# Design review: a minibinder for a probable D-xylose operon repressor

The target was the probable D-xylose utilization operon transcriptional repressor (HTH gntR-type domain) of Paenarthrobacter nicotinovorans.

Target sequence: TTVASQVRDFIVMEIAQGRLPLGAPVREMEIAAQLGTSQTPVREAFRELAALGLLESRIHVGTRVRQL

Starting binder sequence: NTEADAGVKLITKLFDVVQNVVDNEKDPRRKVERLRLLLDIITALKNMLVKEVLENVEDEEEKEKHLKTVEEISKTIEKYKKVLEEAEKKVQ

Modelled complex:
């Protein structure tokens, strides 16, 4: 029920429904703008999603939906 | 606990997505791909829900209710894993 958990759940559904394809870039600013929130809860959601194995981040490349 | 309730709601929505794939995805290879992804997501979320319940639900009656819900989620995961196994046979 936190803003970060709401962001996380939104992204999970986007991936599950195929609107956010595997391997697609996911940008903090774009998610924040789309959801009308700051980047802080989005960054936290990204960390949770990486721990769940759904997102991966690489230095200088950015964050993407993980290829399975 | 509102976080555990939210976790259950998300998993329930994802089971609806799974059933939709089972019913409506006509490409056998894409069906297998989508079911694998969805079940991986649901399993990861179930594990997170278990942690949330064990770490943050203090009331024993509420904790037991949520753990029973986790058992039902686990049974549903196993049901769909069998559906996935049958779908995998069709693409080999």
């Amino acid at each position: 029920t936190t803003v970060a958990s709401q962001v996380r759940d939104f992204i999970v559904m986007e991936i599950a429904q195929g609107r956010l394809p595997l391997g697609a870039p996911v940008r903090e600013m774009e998610i924040a703008a789309q959801l009308g929130t700051s980047q802080t809860p989005v960054r936290e959601a990204f960390r949770e999603l990486a721990a769940l194995g759904l997102l991966e981040s690489r230095i200088h490349v950015g964050t993407r939906v993980r290829q399975l | 606990n509102t976080e555990a309730d939210a976790g259950v709601k998300l998993i329930t929505k994802l089971f609806d997505v799974v059933q939709n794939v089972v019913d409506n995805e006509k490409d056998p290879r894409r069906k297998v791909e989508r079911l694998r992804l969805l079940l991986d997501i649901i399993t990861a979320l179930k594990n997170m829900l278990v942690k949330e319940v064990l770490e943050n639900v203090e009331d024993e009656e509420e904790k037991e209710k949520h753990l029973k819900t986790v058992e039902e989620i686990s049974k549903t995961i196993e049901k769909y894993k069998k559906v996935l196994e049958e779908a995998e046979k069709k693409v080999q």

All structures and outcomes here are computed predictions, not laboratory measurements.

## Ala6Ser, Gly7Leu, Lys13Arg and Glu58Lys

Predicted affinity rose, and this variant became the parent sequence. In binder helix 1, Ala6 had only grazed target Thr1, whereas Ser6 hydrogen-bonded to target Arg8, which the new Leu7 also brushed. Binder Arg13 lay against target Met13 as the lysine had, and loop position 58 made no contact. Engaging target Arg8 may have helped, though no mutation was isolated.

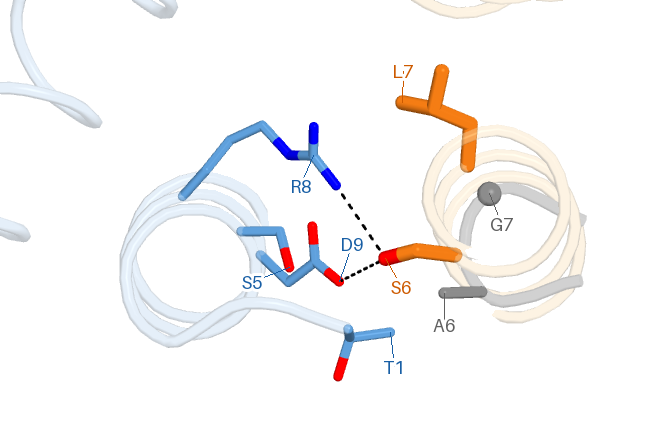
Ala6Ser and Gly7Leu, with old side chains gray, new ones orange, and target Thr1, Ser5, Arg8 and Asp9 blue. Each close-up shows one of several predicted models, with close polar atoms joined by dashes; a bond that most other predictions lack is treated as absent in the text.

## Thr2Ala, Arg34Lys, Ile41Leu and Glu71Ala

The predicted effect was strongly negative, and the variant was dropped. In helix 2, Leu41 kept the isoleucine's contact with target Leu54 and added target Ala16. However, Ala2 gave up most of the packing against target Thr1, Lys34 lost the arginine's faint contacts, and binder Ser6 lost its hydrogen bond. These small losses do not readily explain so large a fall.

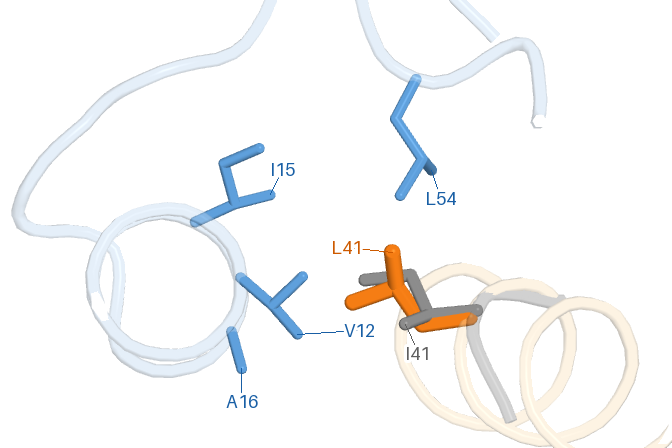
Ile41Leu beside target Val12, Ile15, Ala16 and Leu54.

## Asp5Thr, Val18Ala and Ile41Leu

Predicted affinity held level, so the parent sequence stayed. Binder positions 5 and 18 were outside the interface. Leu41 reached target Ile15 and Ala16 as well as Leu54, while binder Leu37 left target Leu22. This hydrophobic patch apparently accommodated either isomer, with no evident reward for leucine's wider contact.

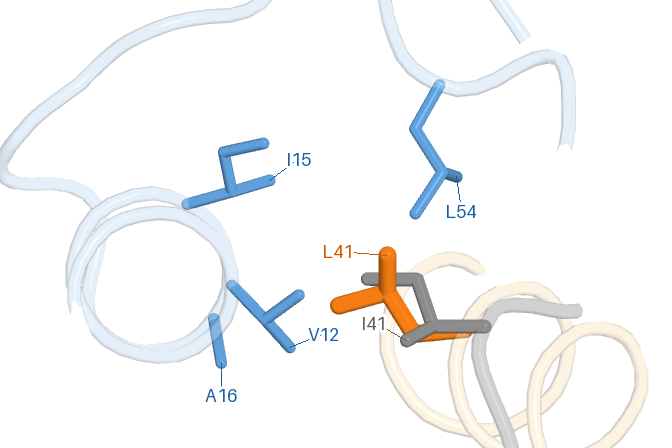
Ile41Leu with target Val12, Ile15, Ala16 and Leu54.

## Ser6Thr, Leu10Met, Arg13Thr and Leu14Phe

Predicted affinity fell sharply, and the mutations were discarded. The binder could no longer be placed reliably, so its new contacts are unknown. In the parent sequence, Leu10 and Leu14, a turn apart on helix 1, both rested on target Val12 and Met13. A longer methionine and a bulkier phenylalanine may have spoiled that fit, although the two threonines, which favor helices less, could share the blame.

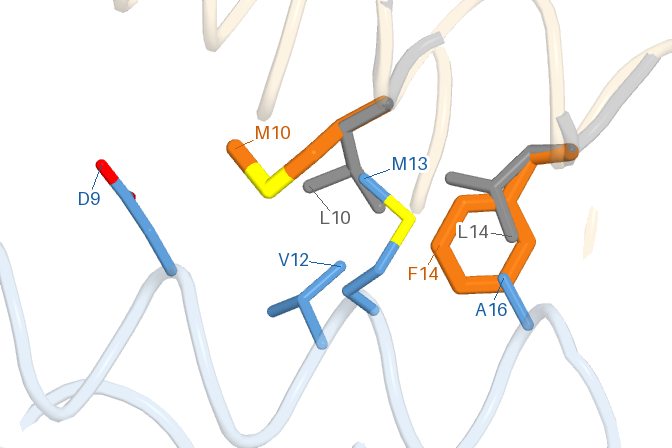
Leu10Met and Leu14Phe, with the old binder laid onto the new pose, near target Asp9, Val12, Met13 and Ala16.

## Glu3Leu, Arg13Asn, Ile41Val and Ala44Ile

This variant was rejected for a large fall in predicted affinity. Leu3 could not keep the glutamate's salt bridge to target Arg8, and the short Asn13 no longer reached target Met13. In helix 2, Val41 touched target Ala16 instead of Leu54, while Ile44 spread onto target Leu54 and Leu68. That added packing seemingly could not offset the lost contacts.

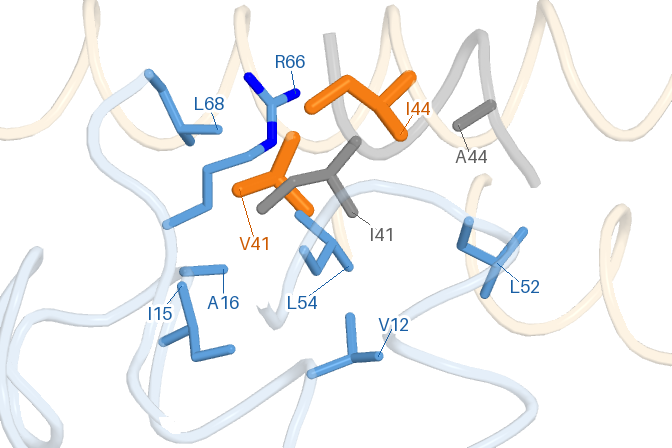
Ile41Val and Ala44Ile among target residues including Ala16, Leu52, Leu54 and Leu68.

## Thr2Ala, Glu33Ala and Ile41Leu

The predicted effect was negative, leaving the parent sequence in place. Ala2 lost touch with target Thr1, Leu41 lay against target Val12 and Leu54, and binder position 33 made no contact. The hydrogen bond from binder Ser6 disappeared again. Both variants pairing Thr2Ala with Ile41Leu had now declined, whereas Leu41 had been tolerated alongside Thr2, casting some suspicion on Thr2Ala or the combination.

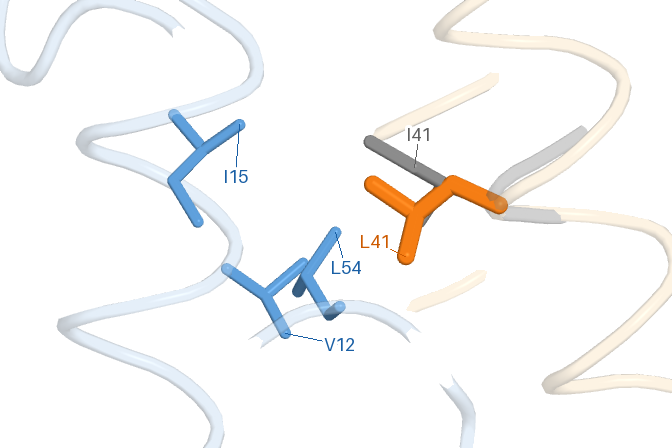
Ile41Leu next to target Val12, Ile15 and Leu54.

## Asp40His, Asn47Gly and Glu61Lys

These mutations raised predicted affinity, and all three entered the parent sequence. Asp40 in helix 2 had made no lasting contact, but His40 settled against target Leu68, and neighboring Ile41 gained target Ala16. A ring plausibly suits a leucine surface better than a short carboxylate does. Binder positions 47 and 61 stayed off the target, though indirect effects remain possible. The gain came despite the loss of the binder's Ser6 hydrogen bond.

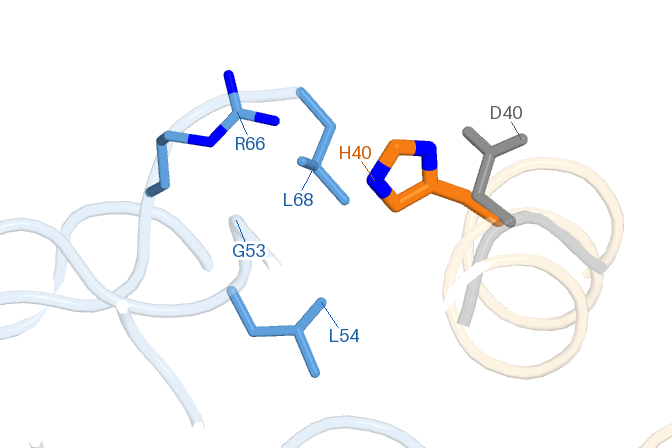
Asp40His with target Gly53, Leu54, Arg66 and Leu68.

## Thr2Ala, Thr43Ile and Ala44Thr

Predicted affinity was essentially unchanged, and nothing was carried forward. Thr44 turned the alanine's glancing contact with target Leu52 into real packing, but binder Ile41 lost target Leu54, perhaps an even trade. Ile43 made no contact. Thr2Ala was tolerated here, where Thr2 was already only skimming target Thr1.

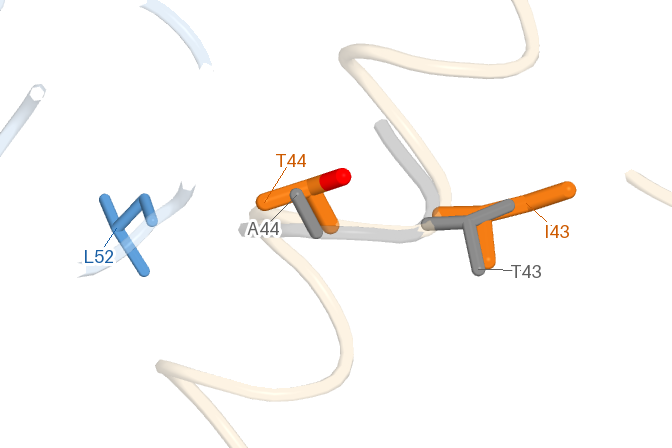
Ala44Thr and Thr43Ile shown with target Leu52.

## Asp16Asn, His40Ser, Thr43Ile and Lys81Gln

The predicted effect was neutral, and the parent sequence stood. Only position 40 met the target, with the small serine keeping just a trace of the histidine's contact with target Leu68. The ring thus looked dispensable, so the earlier gain may have owed more to removing Asp40, or to the accompanying mutations.

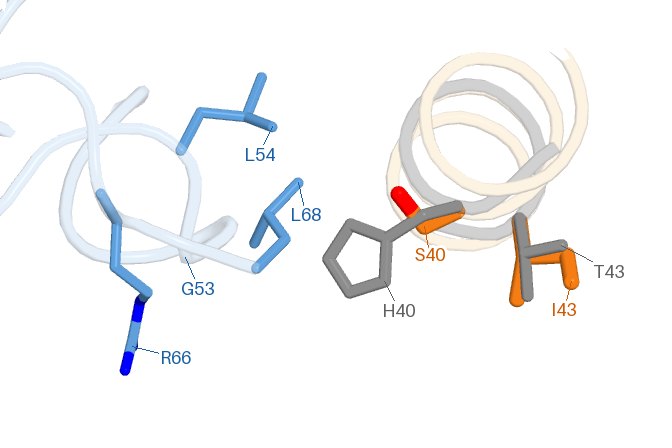
His40Ser and Thr43Ile with target Gly53, Leu54, Arg66 and Leu68.

## Glu3Gln, Leu7Asp, Val17Tyr and His40Leu

Predicted affinity hardly moved, so the variant was set aside. The salt bridge to target Arg8 passed from binder Glu3 to Asp7, which also sat near the like-charged target Glu48, while Gln3 hydrogen-bonded to that glutamate. Tyr17 and Leu40 preserved packing against target Gln17 and Leu68, respectively. Target Arg8 could apparently take its acidic partner from either turn of helix 1.

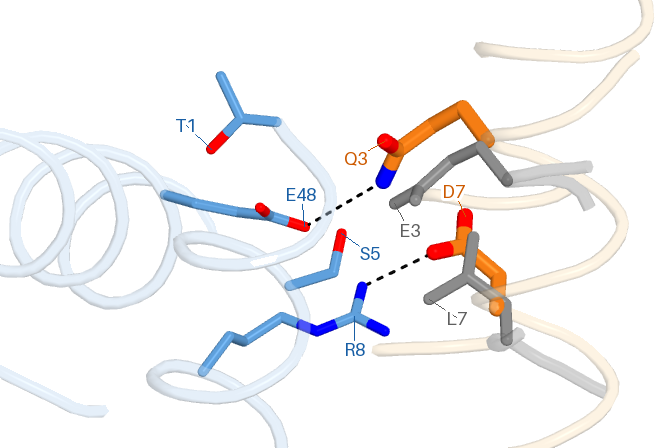
Glu3Gln and Leu7Asp near target Thr1, Ser5, Arg8 and Glu48.

## Arg29Tyr, Lys51Arg and Lys81Gln

No appreciable change in predicted affinity followed, and the parent sequence was retained. Binder positions 29 and 81 lay off the interface, and Arg51 in helix 2 only just reached target Leu52, consistent with the flat result.

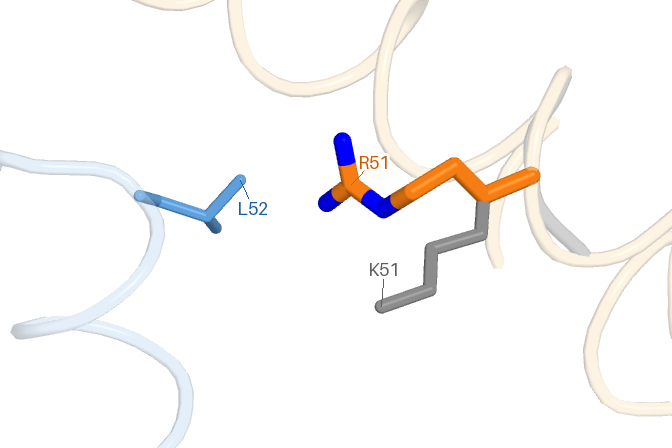
Lys51Arg beside target Leu52.

## Leu7Gly, Arg13Lys, Ala44Leu and Lys58Glu

This variant roughly matched the parent sequence in predicted affinity and was not adopted. Three mutations restored starting residues, removing the light contact from position 7 to target Arg8 and loosening that from position 13 to target Met13. The larger Leu44 covered target Leu52 and Leu54, but binder Leu14 and Leu37 lost packing. As before, added bulk at position 44 coincided with losses elsewhere.

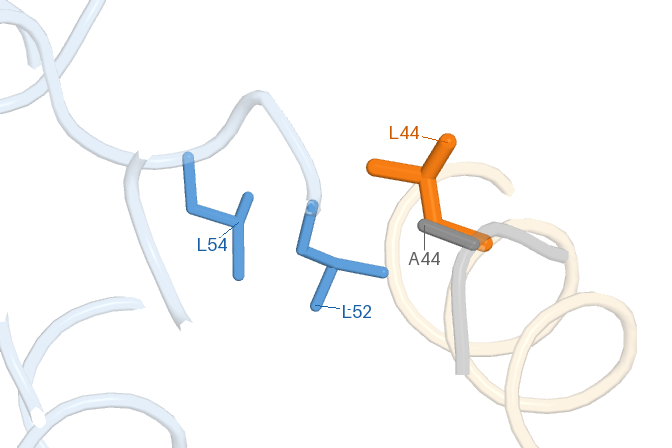
Ala44Leu with target Leu52 and Leu54.

## Lys9Asn, Asn20Asp, Met48Arg and Glu72Gln

The predicted effect was slightly positive, enough to make this the parent sequence. Binder Met48 in helix 2 had rested on target Glu48 and Leu52. Arg48 kept the leucine contact and formed a salt bridge with the glutamate, as suits a long aliphatic stem with a positive tip. The binder's Ser6 hydrogen bond also returned. The other mutated residues made no contact, making Met48Arg the likeliest, though unproven, contributor.

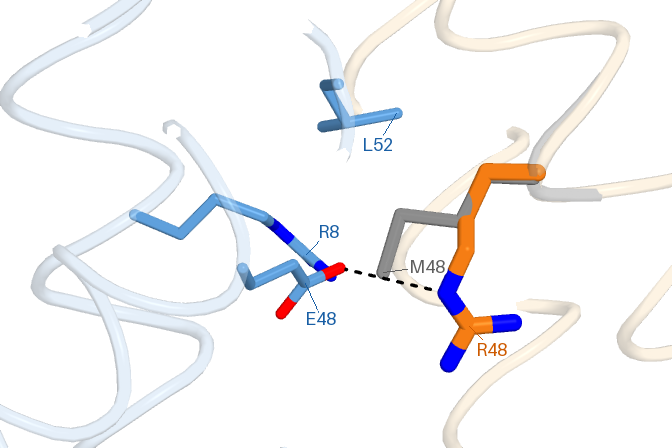
Met48Arg near target Arg8, Glu48 and Leu52.

## Ser6Ala, His40Gln, Lys58Glu and Glu85Ala

Predicted affinity stayed about the same, and the mutations were not kept. Ala6 lacked the hydroxyl to bond with target Arg8, and Gln40 merely brushed target Leu68. Binder Leu37 exchanged target Ile15 for Leu22 and Leu68, possibly compensating, while positions 58 and 85 remained off the interface. Neither Ser6 nor His40 appeared essential.

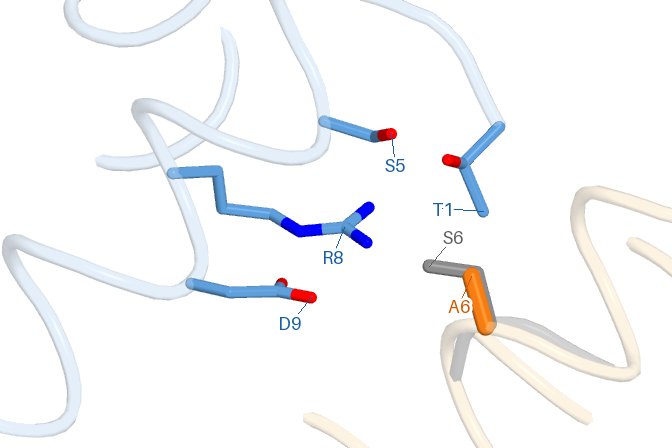
Ser6Ala with target Thr1, Ser5, Arg8 and Asp9.

## Leu7Gly, Leu10Ile and Arg13Gln

Predicted affinity fell, and the parent sequence remained. Gly7 gave up packing against target Arg8, and Gln13 scarcely reached target Met13. Ile10 kept the leucine's partners, target Asp9, Val12 and Met13, though its branching may have fitted less well. Binder Arg48 also came close to target Arg8, a potentially repulsive pairing. Since Gly7 had been tolerated earlier, it may not explain the fall alone.

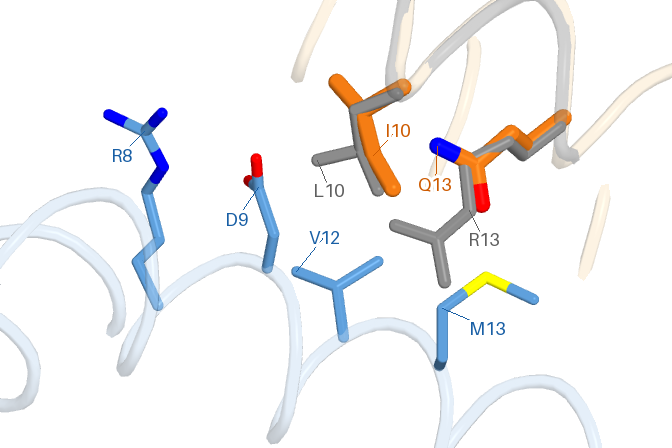
Leu10Ile and Arg13Gln beside target Arg8, Asp9, Val12 and Met13.

## Ser6Ala, Leu7Gly, His40Tyr and Arg48Glu

Together these had a negative predicted effect and were dropped. Tyr40 added packing against target Leu54 and a hydrogen bond to target Arg66. The binder's new Glu48 still lay on target Leu52 but could not form a salt bridge with target Glu48. Meanwhile, target Arg8 lost its interactions with binder positions 3, 6 and 7. Losing both salt bridges probably outweighed whatever the tyrosine offered.

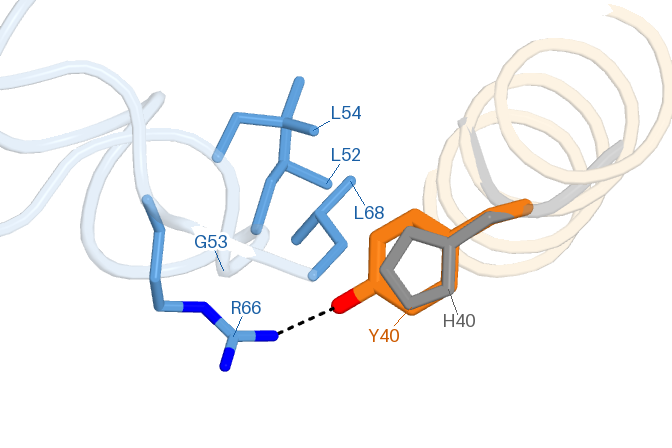
His40Tyr with target Leu52, Gly53, Leu54, Arg66 and Leu68.

## The final design and what the target wants

The best design was the variant that added Lys9Asn, Asn20Asp, Met48Arg and Glu72Gln. It also inherited Ala6Ser, Gly7Leu, Lys13Arg, Glu58Lys, Asp40His, Asn47Gly and Glu61Lys. Its predicted affinity was far above that of the start, and its interface was modelled with confidence.

Final binder sequence: NTEADSLVNLITRLFDVVQDVVDNEKDPRRKVERLRLLLHIITALKGRLVKEVLENVKDEKEKEKHLKTVEQISKTIEKYKKVLEEAEKKVQ

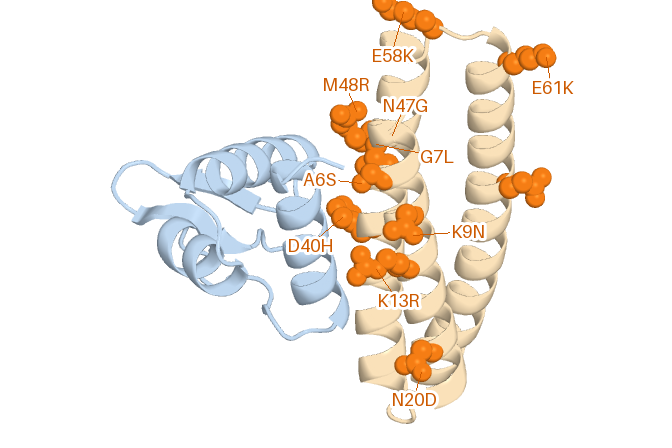
The final complex, with the target pale blue, the binder pale orange, and side chains that differ from the start as orange spheres.

The predictions favored an aliphatic center spanning two binder helices. Leu10 and Leu14 covered target Val12 and Met13, while Leu37, Leu38 and Ile41 covered target Ile15, Ala16 and Leu54. Beside them, binder position 13 fared best with a long arginine or lysine against target Met13.

At the edge, the predictions favored complementary charges: an acid at binder position 3, or alternatively 7, for target Arg8, and more tentatively Arg48 for target Glu48. Binder Ser6 and Leu7 added support but were replaceable. Position 40, near target Leu68, accepted histidine, serine, leucine or glutamine.

Because mutations came in groups, the cautions are inferences. The predictions argued against enlarging binder Leu10 and Leu14 together, shortening position 13 to a neutral polar residue, pairing Thr2Ala with Ile41Leu, or leaving target Arg8 without an acidic partner. No variant that substituted binder position 41 or 44 raised predicted affinity, even when the new side chain touched more of the target.